Client: The target is acyl carrier protein from Halobacteria.

Its sequence: MSDNIGTAVDEIVSDRLQLDADAFDDETSFEEDLDAESLDIVELAEAVEATLGVHIPDDDLAELGTVGAFKEYVENHTE

The starting nanobody, numbered sequentially along its chain: DVQLQASGGGSVQAGGSLRLSCVASQNIEILASMGWYRQVPGSQRERVALINRRGAVYAGSVEGRFTISRDNAKNSIYLQMNNLKPEDSAVYYCRAIGRSSYWGQGTQVTVSS

Backbone model:
């Protein structure tokens, strides 16, 4: 169950940011390591919401700066 | 494909300084970030310092002692390591992140007490 969420988030990150899988891990920062812009992060969050059935309000999104933070958020907010 | 060549390692007494260099095979301005990682045997690599278009980011354990810099004309980054401590002893790796992650070969840093 949690492995499926982790794999899904990794695939969404790879697809949306056009990255190979070895470019990132759970500790990777979108802004620092990947130089992602705010729009990229918003679009990533929208894809996570659509694929995994979770809602990420803007205030919560502002705290999700790493790949692992997204995984943890989804795990804690799935019904 | 990015090739990275790291150099500048060596042995030094505690309190000493070393400067690491990393030369990339292509234009570093198009990369998302470049930086330095270090690894002691039996542990995972840890990020020491990173430079991107917004500036430099440091691990807390090295902040104030290490300075990362970039020279776009030479396709190089550098790590100035001051006030070295025995716990800084490690193999240091240069990393670049573009579409993929690229790693240089390690350079050994040994700090004697």
């Amino acid at each position: 169950m949690s492995d499926n969420i982790g794999t899904a988030v990794d695939e969404i990150v790879s697809d949306r940011l056009q990255l190979d899988a070895d470019a990132f891990d759970d500790e990777t920062s979108f802004e620092e390591d990947l130089d992602a812009e705010s729009l990229d992060i918003v679009e990533l969050a929208e894809a996570v919401e659509a694929t995994l059935g979770v809602h990420i309000p803007d205030d919560d999104l502002a705290e999700l700066g790493t790949v692992g933070a997204f995984k943890e958020y989804v795990e804690n907010h799935t019904e | 494909d990015v090739q990275l060549q790291a150099s500048g390692g060596g042995s030094v007494q505690a309190g000493g300084s070393l400067r690491l260099s990393c030369v990339a095979s292509q234009n570093i301005e198009i990369l998302a970030s470049m930086g330095w990682y270090r690894q002691v045997p039996g542990s995972q690599r840890e990020r020491v310092a990173l430079i991107n278009r917004r500036g430099a980011v440091y691990a807390g354990s090295v902040e104030g002692r290490f300075t990362i810099s970039r020279d776009n004309a030479k396709n190089s980054i550098y790590l100035q390591m001051n006030n070295l401590k025995p716990e800084d002893s490690a193999v240091y790796y240069c990393r670049a992140i573009g579409r993929s992650s690229y790693w240089g070969q390690g350079t050994q840093v040994t700090v004697s007490s």

Consultant: Every structure and outcome here is a computational prediction, and none comes from an assay.

Client: The first trial changes I to L at position 97 of the binder. What happens?

Consultant: I97, in CDR3, rests against target D33. With leucine, predicted binding is reduced, and no reliable pose emerges. The two side chains are the same size, so branching may matter. The starting design remains the template, the design that each trial builds on.

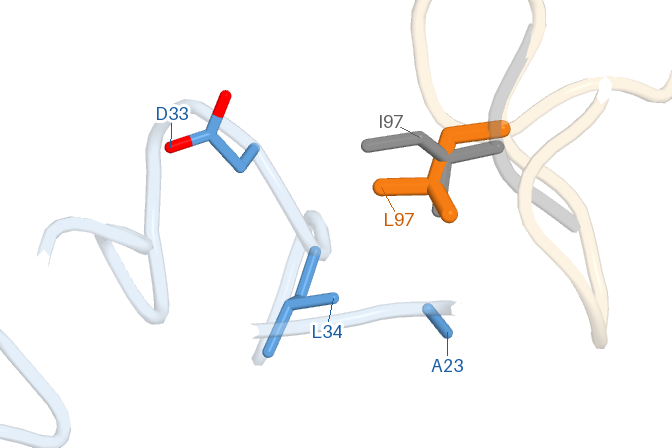
I to L at position 97 near target A23, D33 and L34, with the old side chain gray, the new one orange and target residues blue. Each close-up shows one of several predicted models, with close polar atoms joined by dashes; the text goes by what most predictions agree on, which may be fewer bonds.

Client: What about S to D at position 33?

Consultant: Binder S33, in CDR1, touches target D33 and hydrogen-bonds to its backbone. Predicted affinity falls sharply, leaving no dependable pose. A carboxylate here is probably repelled by target E32 and D33.

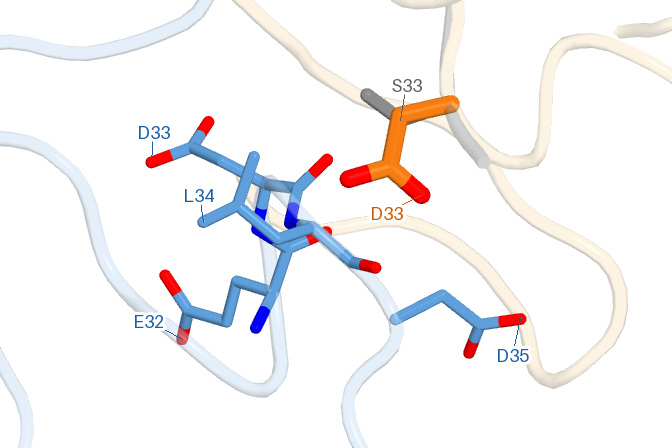
S to D at position 33, overlaid on the template's pose beside target E32 to D35.

Client: And R to T at position 99?

Consultant: R99, in CDR3, forms a salt bridge with target D20 and hydrogen-bonds to the backbones of Q18 and D20. Predicted binding is greatly reduced. The variant cannot be placed reliably, plausibly because threonine has neither the charge nor the reach for that bridge.

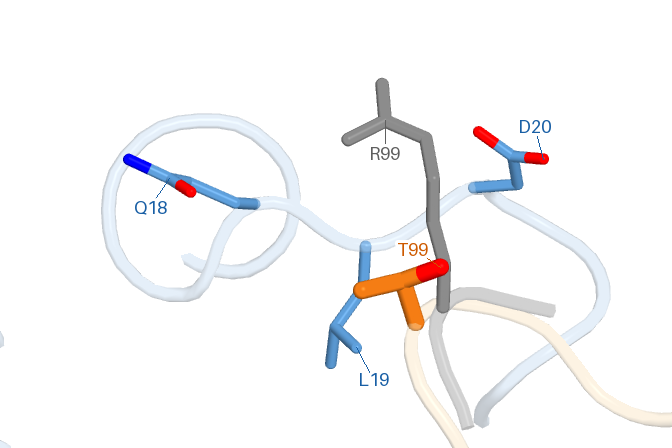
R to T at position 99, overlaid on the template's pose beside target Q18, L19 and D20.

Client: How does S to Q at position 33 fare?

Consultant: This replaces the serine that bonds to the backbone of target D33. Predicted affinity falls steeply, with no clear pose. Glutamine is neutral, so repulsion cannot explain both substitutions here. The site may have room only for something as small as serine.

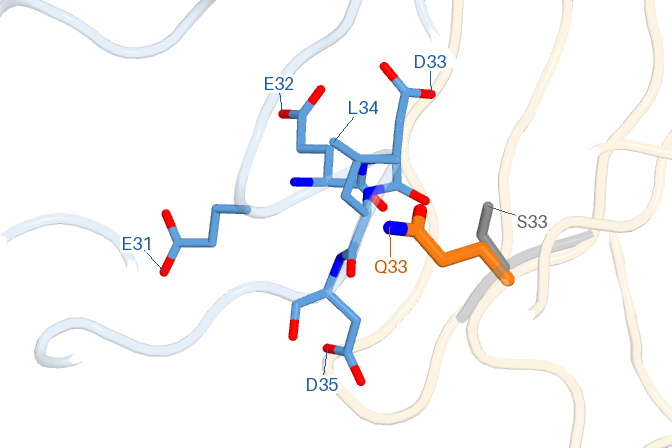
S to Q at position 33, overlaid on the template's pose beside target E31 to D35.

Client: Next come L to V at position 50 and N to D at position 52.

Consultant: In CDR2, L50 lies against target E32 and D33, while N52 hydrogen-bonds to the E32 backbone. Predicted binding is strongly reduced, and the pose is uncertain. Valine's shorter reach or aspartate's charge could be responsible, but this trial cannot separate them.

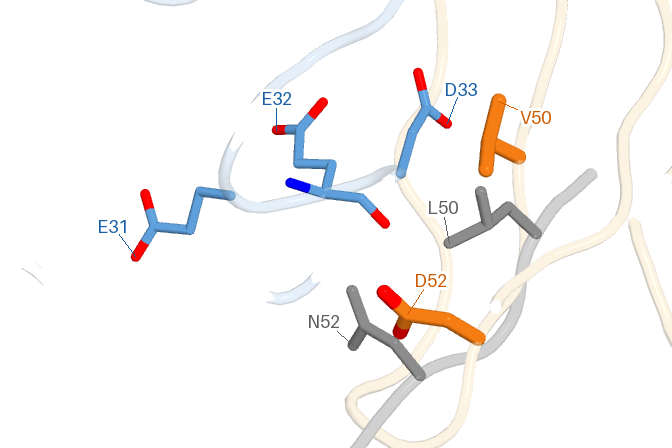
L to V at position 50 and N to D at position 52, near target E31, E32 and D33.

Client: What does S to L at position 101 do?

Consultant: S101, in CDR3, only grazes target D22 and A23. Predicted affinity rises, and this becomes the template. L101 settles against A23, whose methyl group probably suits a nonpolar partner. Elsewhere, binder R95 gains a salt bridge with target D33, while binder I97 and R99 gain packing against target L34 and D20, respectively.

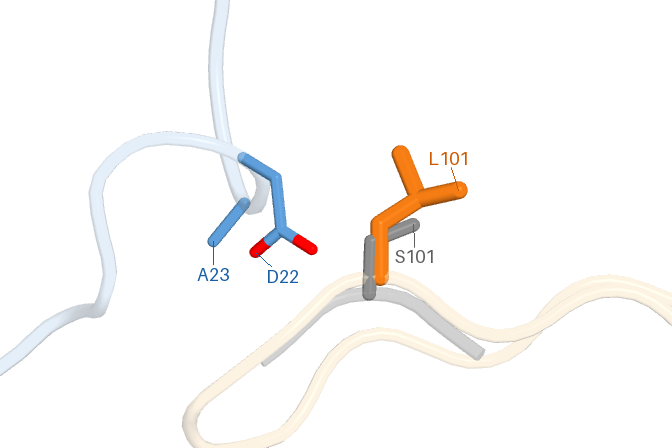
S to L at position 101, near target D22 and A23.

Client: And I to L at position 97 on this template?

Consultant: I97 now touches both target D33 and L34. Predicted binding is greatly reduced, without a trustworthy pose. In these surroundings, isoleucine's shape seems to fit better.

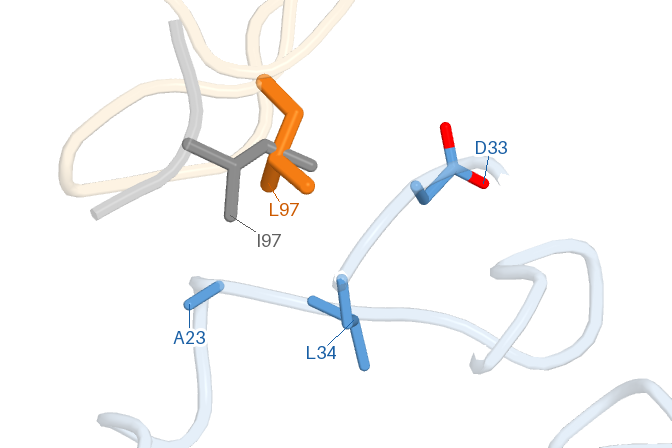
I to L at position 97, near target A23, D33 and L34.

Client: What about A to R at position 32 together with I to L at position 97?

Consultant: Binder A32 touches target L34, and I97 touches target D33 and L34. Predicted binding is improved, so both substitutions enter the template. R32 hydrogen-bonds to the backbones of target L17 and Q18 and lies along L19 and L34. L97 keeps isoleucine's partners, though binder S100 loses a hydrogen bond to target D22.

Only R32 distinguishes this variant from the previous one, so arginine makes the difference, perhaps by linking two stretches of the target. Whether leucine is preferable to isoleucine alongside it is untested.

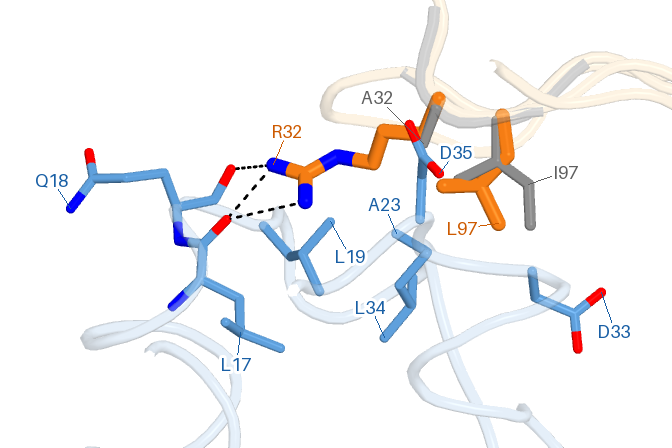
A to R at position 32 and I to L at position 97, near target L17, Q18, L19, D33 and L34.

Client: Then R to L at position 32, with R to Y at position 54?

Consultant: R32 holds those contacts with target L17, Q18, L19 and L34. Binder R54 forms a salt bridge with target D35 and bonds to the E31 and A36 backbones. Predicted affinity falls a long way, and no convincing pose remains. Losing two positive charges against an acidic surface is a likely cause, though each one's share is unknown.

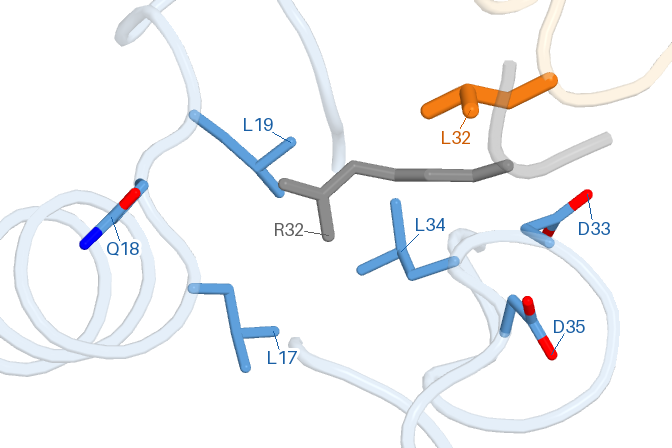
R to L at position 32, near target L17, Q18, L19 and L34.

Client: How about N to D at position 52 with L to M at position 101?

Consultant: N52 now bonds to the backbones of target E31 and E32 and touches D35, while L101 meets target A23. Predicted binding is heavily reduced, with the pose unresolved. An added acid among acids is suspect, but methionine may contribute too.

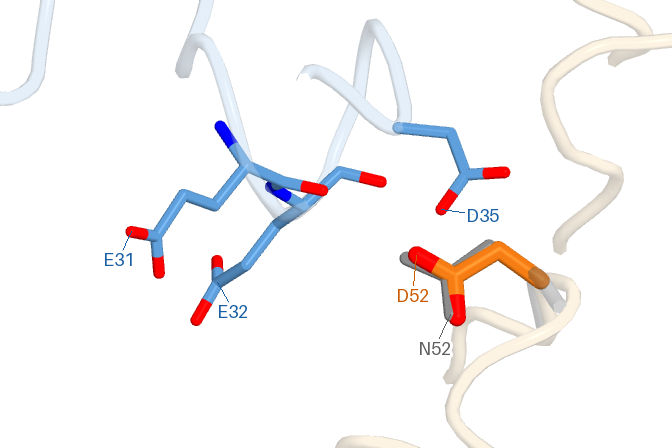
N to D at position 52, overlaid on the template's pose beside target E31, E32 and D35.

Client: What follows from L to G at position 97?

Consultant: L97 sits against target D33 and L34. Predicted affinity falls sharply, and the binder has no reliable placement. Glycine probably leaves a gap and loosens CDR3.

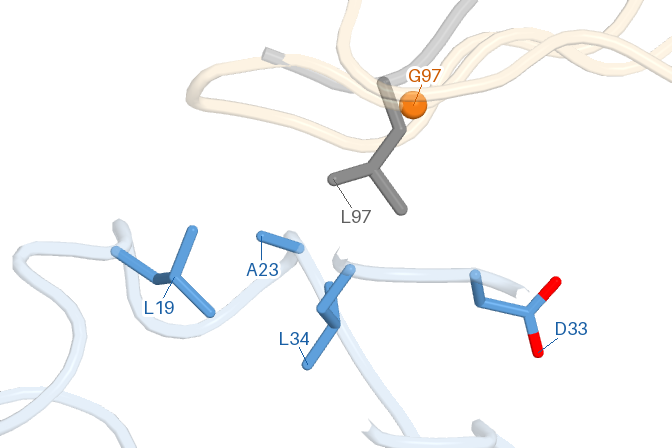
L to G at position 97, near target L19, A23, D33 and L34.

Client: And N to S at position 52 plus R to K at position 53?

Consultant: N52 bonds to the target backbone at E31 and E32. Both residues touch target D35, with which R53 forms a salt bridge. Predicted binding is greatly reduced. S52 hydrogen-bonds to D35 instead, and K53 finds no lasting partner. Binder S100 regains its bond to target D22, but binder R32 loses its packing against target L34, as does L50 against E32 and D33. Keeping the charge appears insufficient, although neither substitution can be blamed alone.

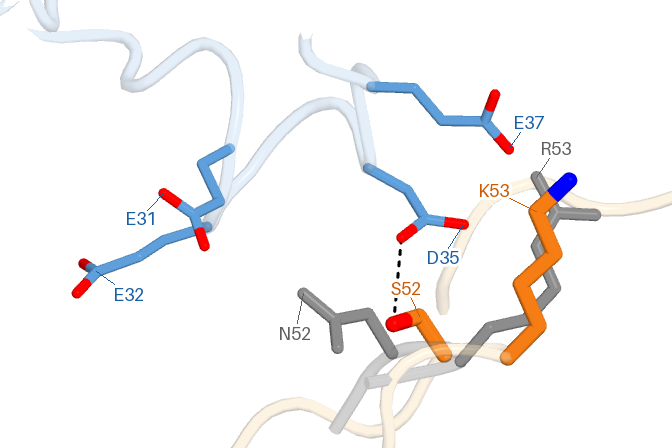
N to S at position 52 and R to K at position 53, near target E31, E32, D35 and E37.

Client: What about L to G at position 101?

Consultant: L101 covers target A23. Predicted affinity falls steeply, with no credible pose. Since leucine also outperforms serine, nonpolar bulk seems useful here.

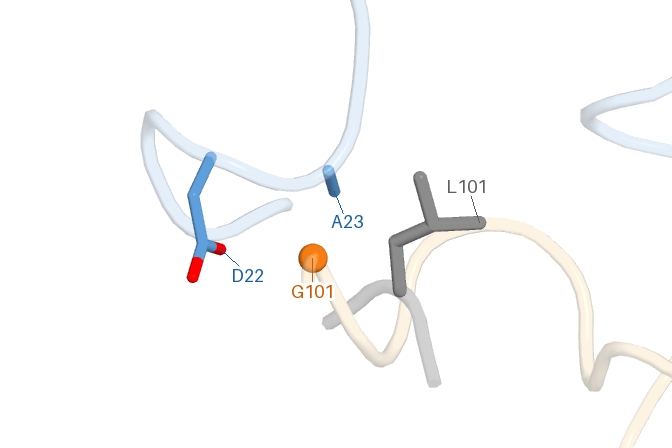
L to G at position 101, overlaid on the template's pose beside target D22 and A23.

Client: How does V to T at position 57 turn out?

Consultant: V57, in CDR2, leans on target E32. Predicted binding is strongly reduced, and the pose becomes uncertain. Swapping a methyl for a hydroxyl may spoil packing against the glutamate's carbon chain, though that contact hardly explains so large an effect.

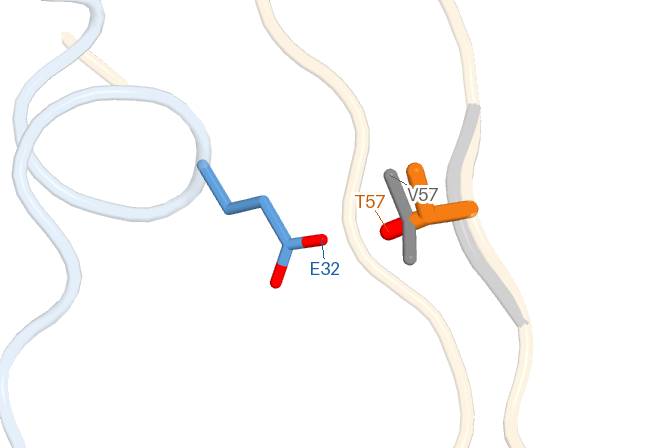
V to T at position 57, overlaid on the template's pose beside target E32.

Client: And N to D at position 52 by itself?

Consultant: N52 bonds to the backbones of target E31 and E32, next to D35. Predicted affinity falls sharply, leaving no dependable pose. Aspartate's side chain cannot donate those hydrogen bonds and probably repels the neighboring acids. This could account for both earlier pairs containing it, without showing that their other substitutions are harmless.

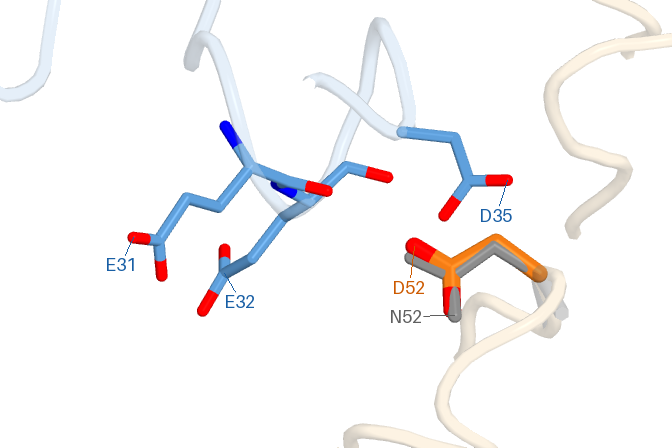
N to D at position 52, overlaid on the template's pose beside target E31, E32 and D35.

Client: What does G to S at position 55 do?

Consultant: G55, in CDR2, has no persistent contact with the target. Predicted binding is improved, and S55 joins the template. Serine has no steady partner either, but binder R54 gains packing against target D35, and binder R32 trades its backbone bond at target Q18 for one at L34. Serine may stiffen the loop, but no direct contact explains the gain.

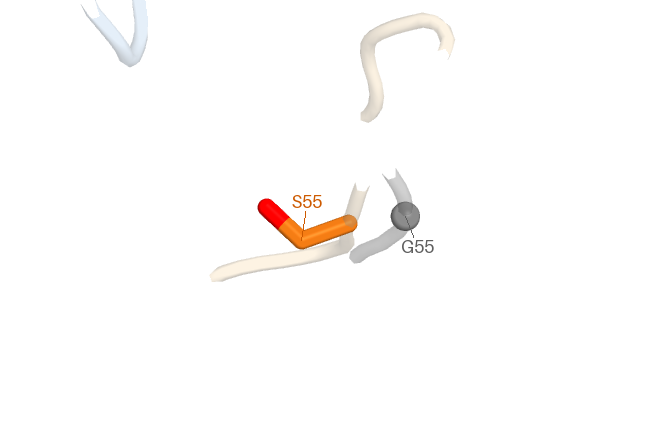
G to S at position 55, with no target residue close enough to draw.

Client: Next are R to P at position 32 and S to E at position 100.

Consultant: R32 bonds to the backbones of target L17 and L34 and touches L19 and L34, while S100 hydrogen-bonds to target D20. Predicted affinity falls far, with no clear pose. Proline cannot donate arginine's hydrogen bonds, and glutamate may repel D20. Either or both could matter.

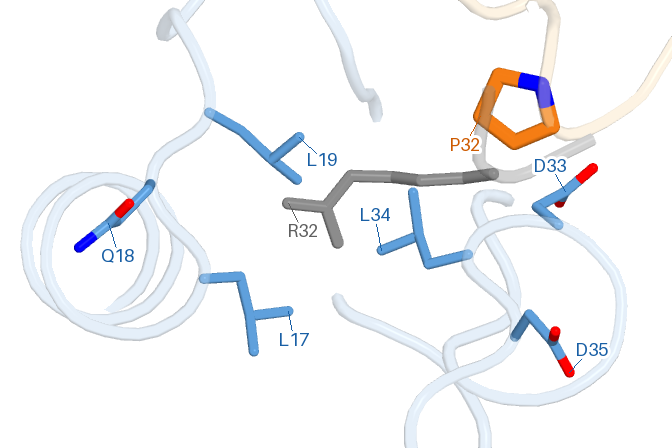
R to P at position 32, near target L17, Q18, L19 and L34.

Client: And A to S at position 56 with G to R at position 98?

Consultant: A56 has no stable target contact, and G98 just brushes target L19. Predicted binding is essentially unchanged, so the template stays. S56 remains unengaged, R98 only skims L19, and binder L97 loses its contact with target D33. Extra positive charge seems to offer little without a partner.

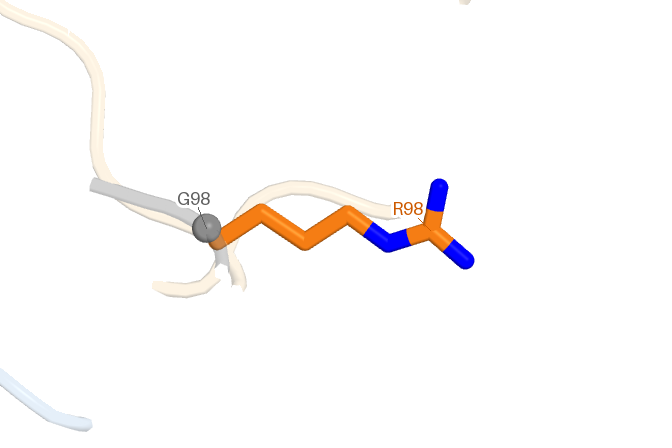
G to R at position 98, with no target residue close enough to draw.

Client: Which design is best overall?

Consultant: It carries A to R at position 32, G to S at position 55, I to L at position 97 and S to L at position 101. Predicted binding is greatly improved over the start, and the interface is modelled with confidence.

Its sequence: DVQLQASGGGSVQAGGSLRLSCVASQNIEILRSMGWYRQVPGSQRERVALINRRSAVYAGSVEGRFTISRDNAKNSIYLQMNNLKPEDSAVYYCRALGRSLYWGQGTQVTVSS

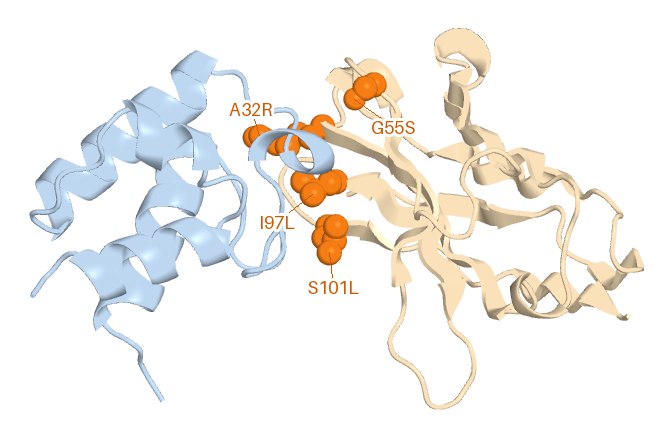
The final complex, with the target pale blue, the binder pale orange and side chains that differ from the start as orange spheres.

Client: What does this target want from a binder?

Consultant: The predictions favor well-placed arginines facing its acids: binder R99 at target D20, R53 and R54 at D35, R47 at E32 and D33, and R95 at D33. Of these, only R99 is tested alone. They also favor hydrogen-bond donors that fit the target's backbone, namely a long arginine at binder position 32, a small serine at 33 and asparagine at 52. Nonpolar side chains at 50, 57, 97 and 101 supply the packing, with leucine at 97 favored only alongside R32. Serine at 55 seems to help indirectly.

The predictions disfavor acids at binder positions 33 and 52, glutamine at 33, threonine at 57 or 99, and glycine at 97 or 101.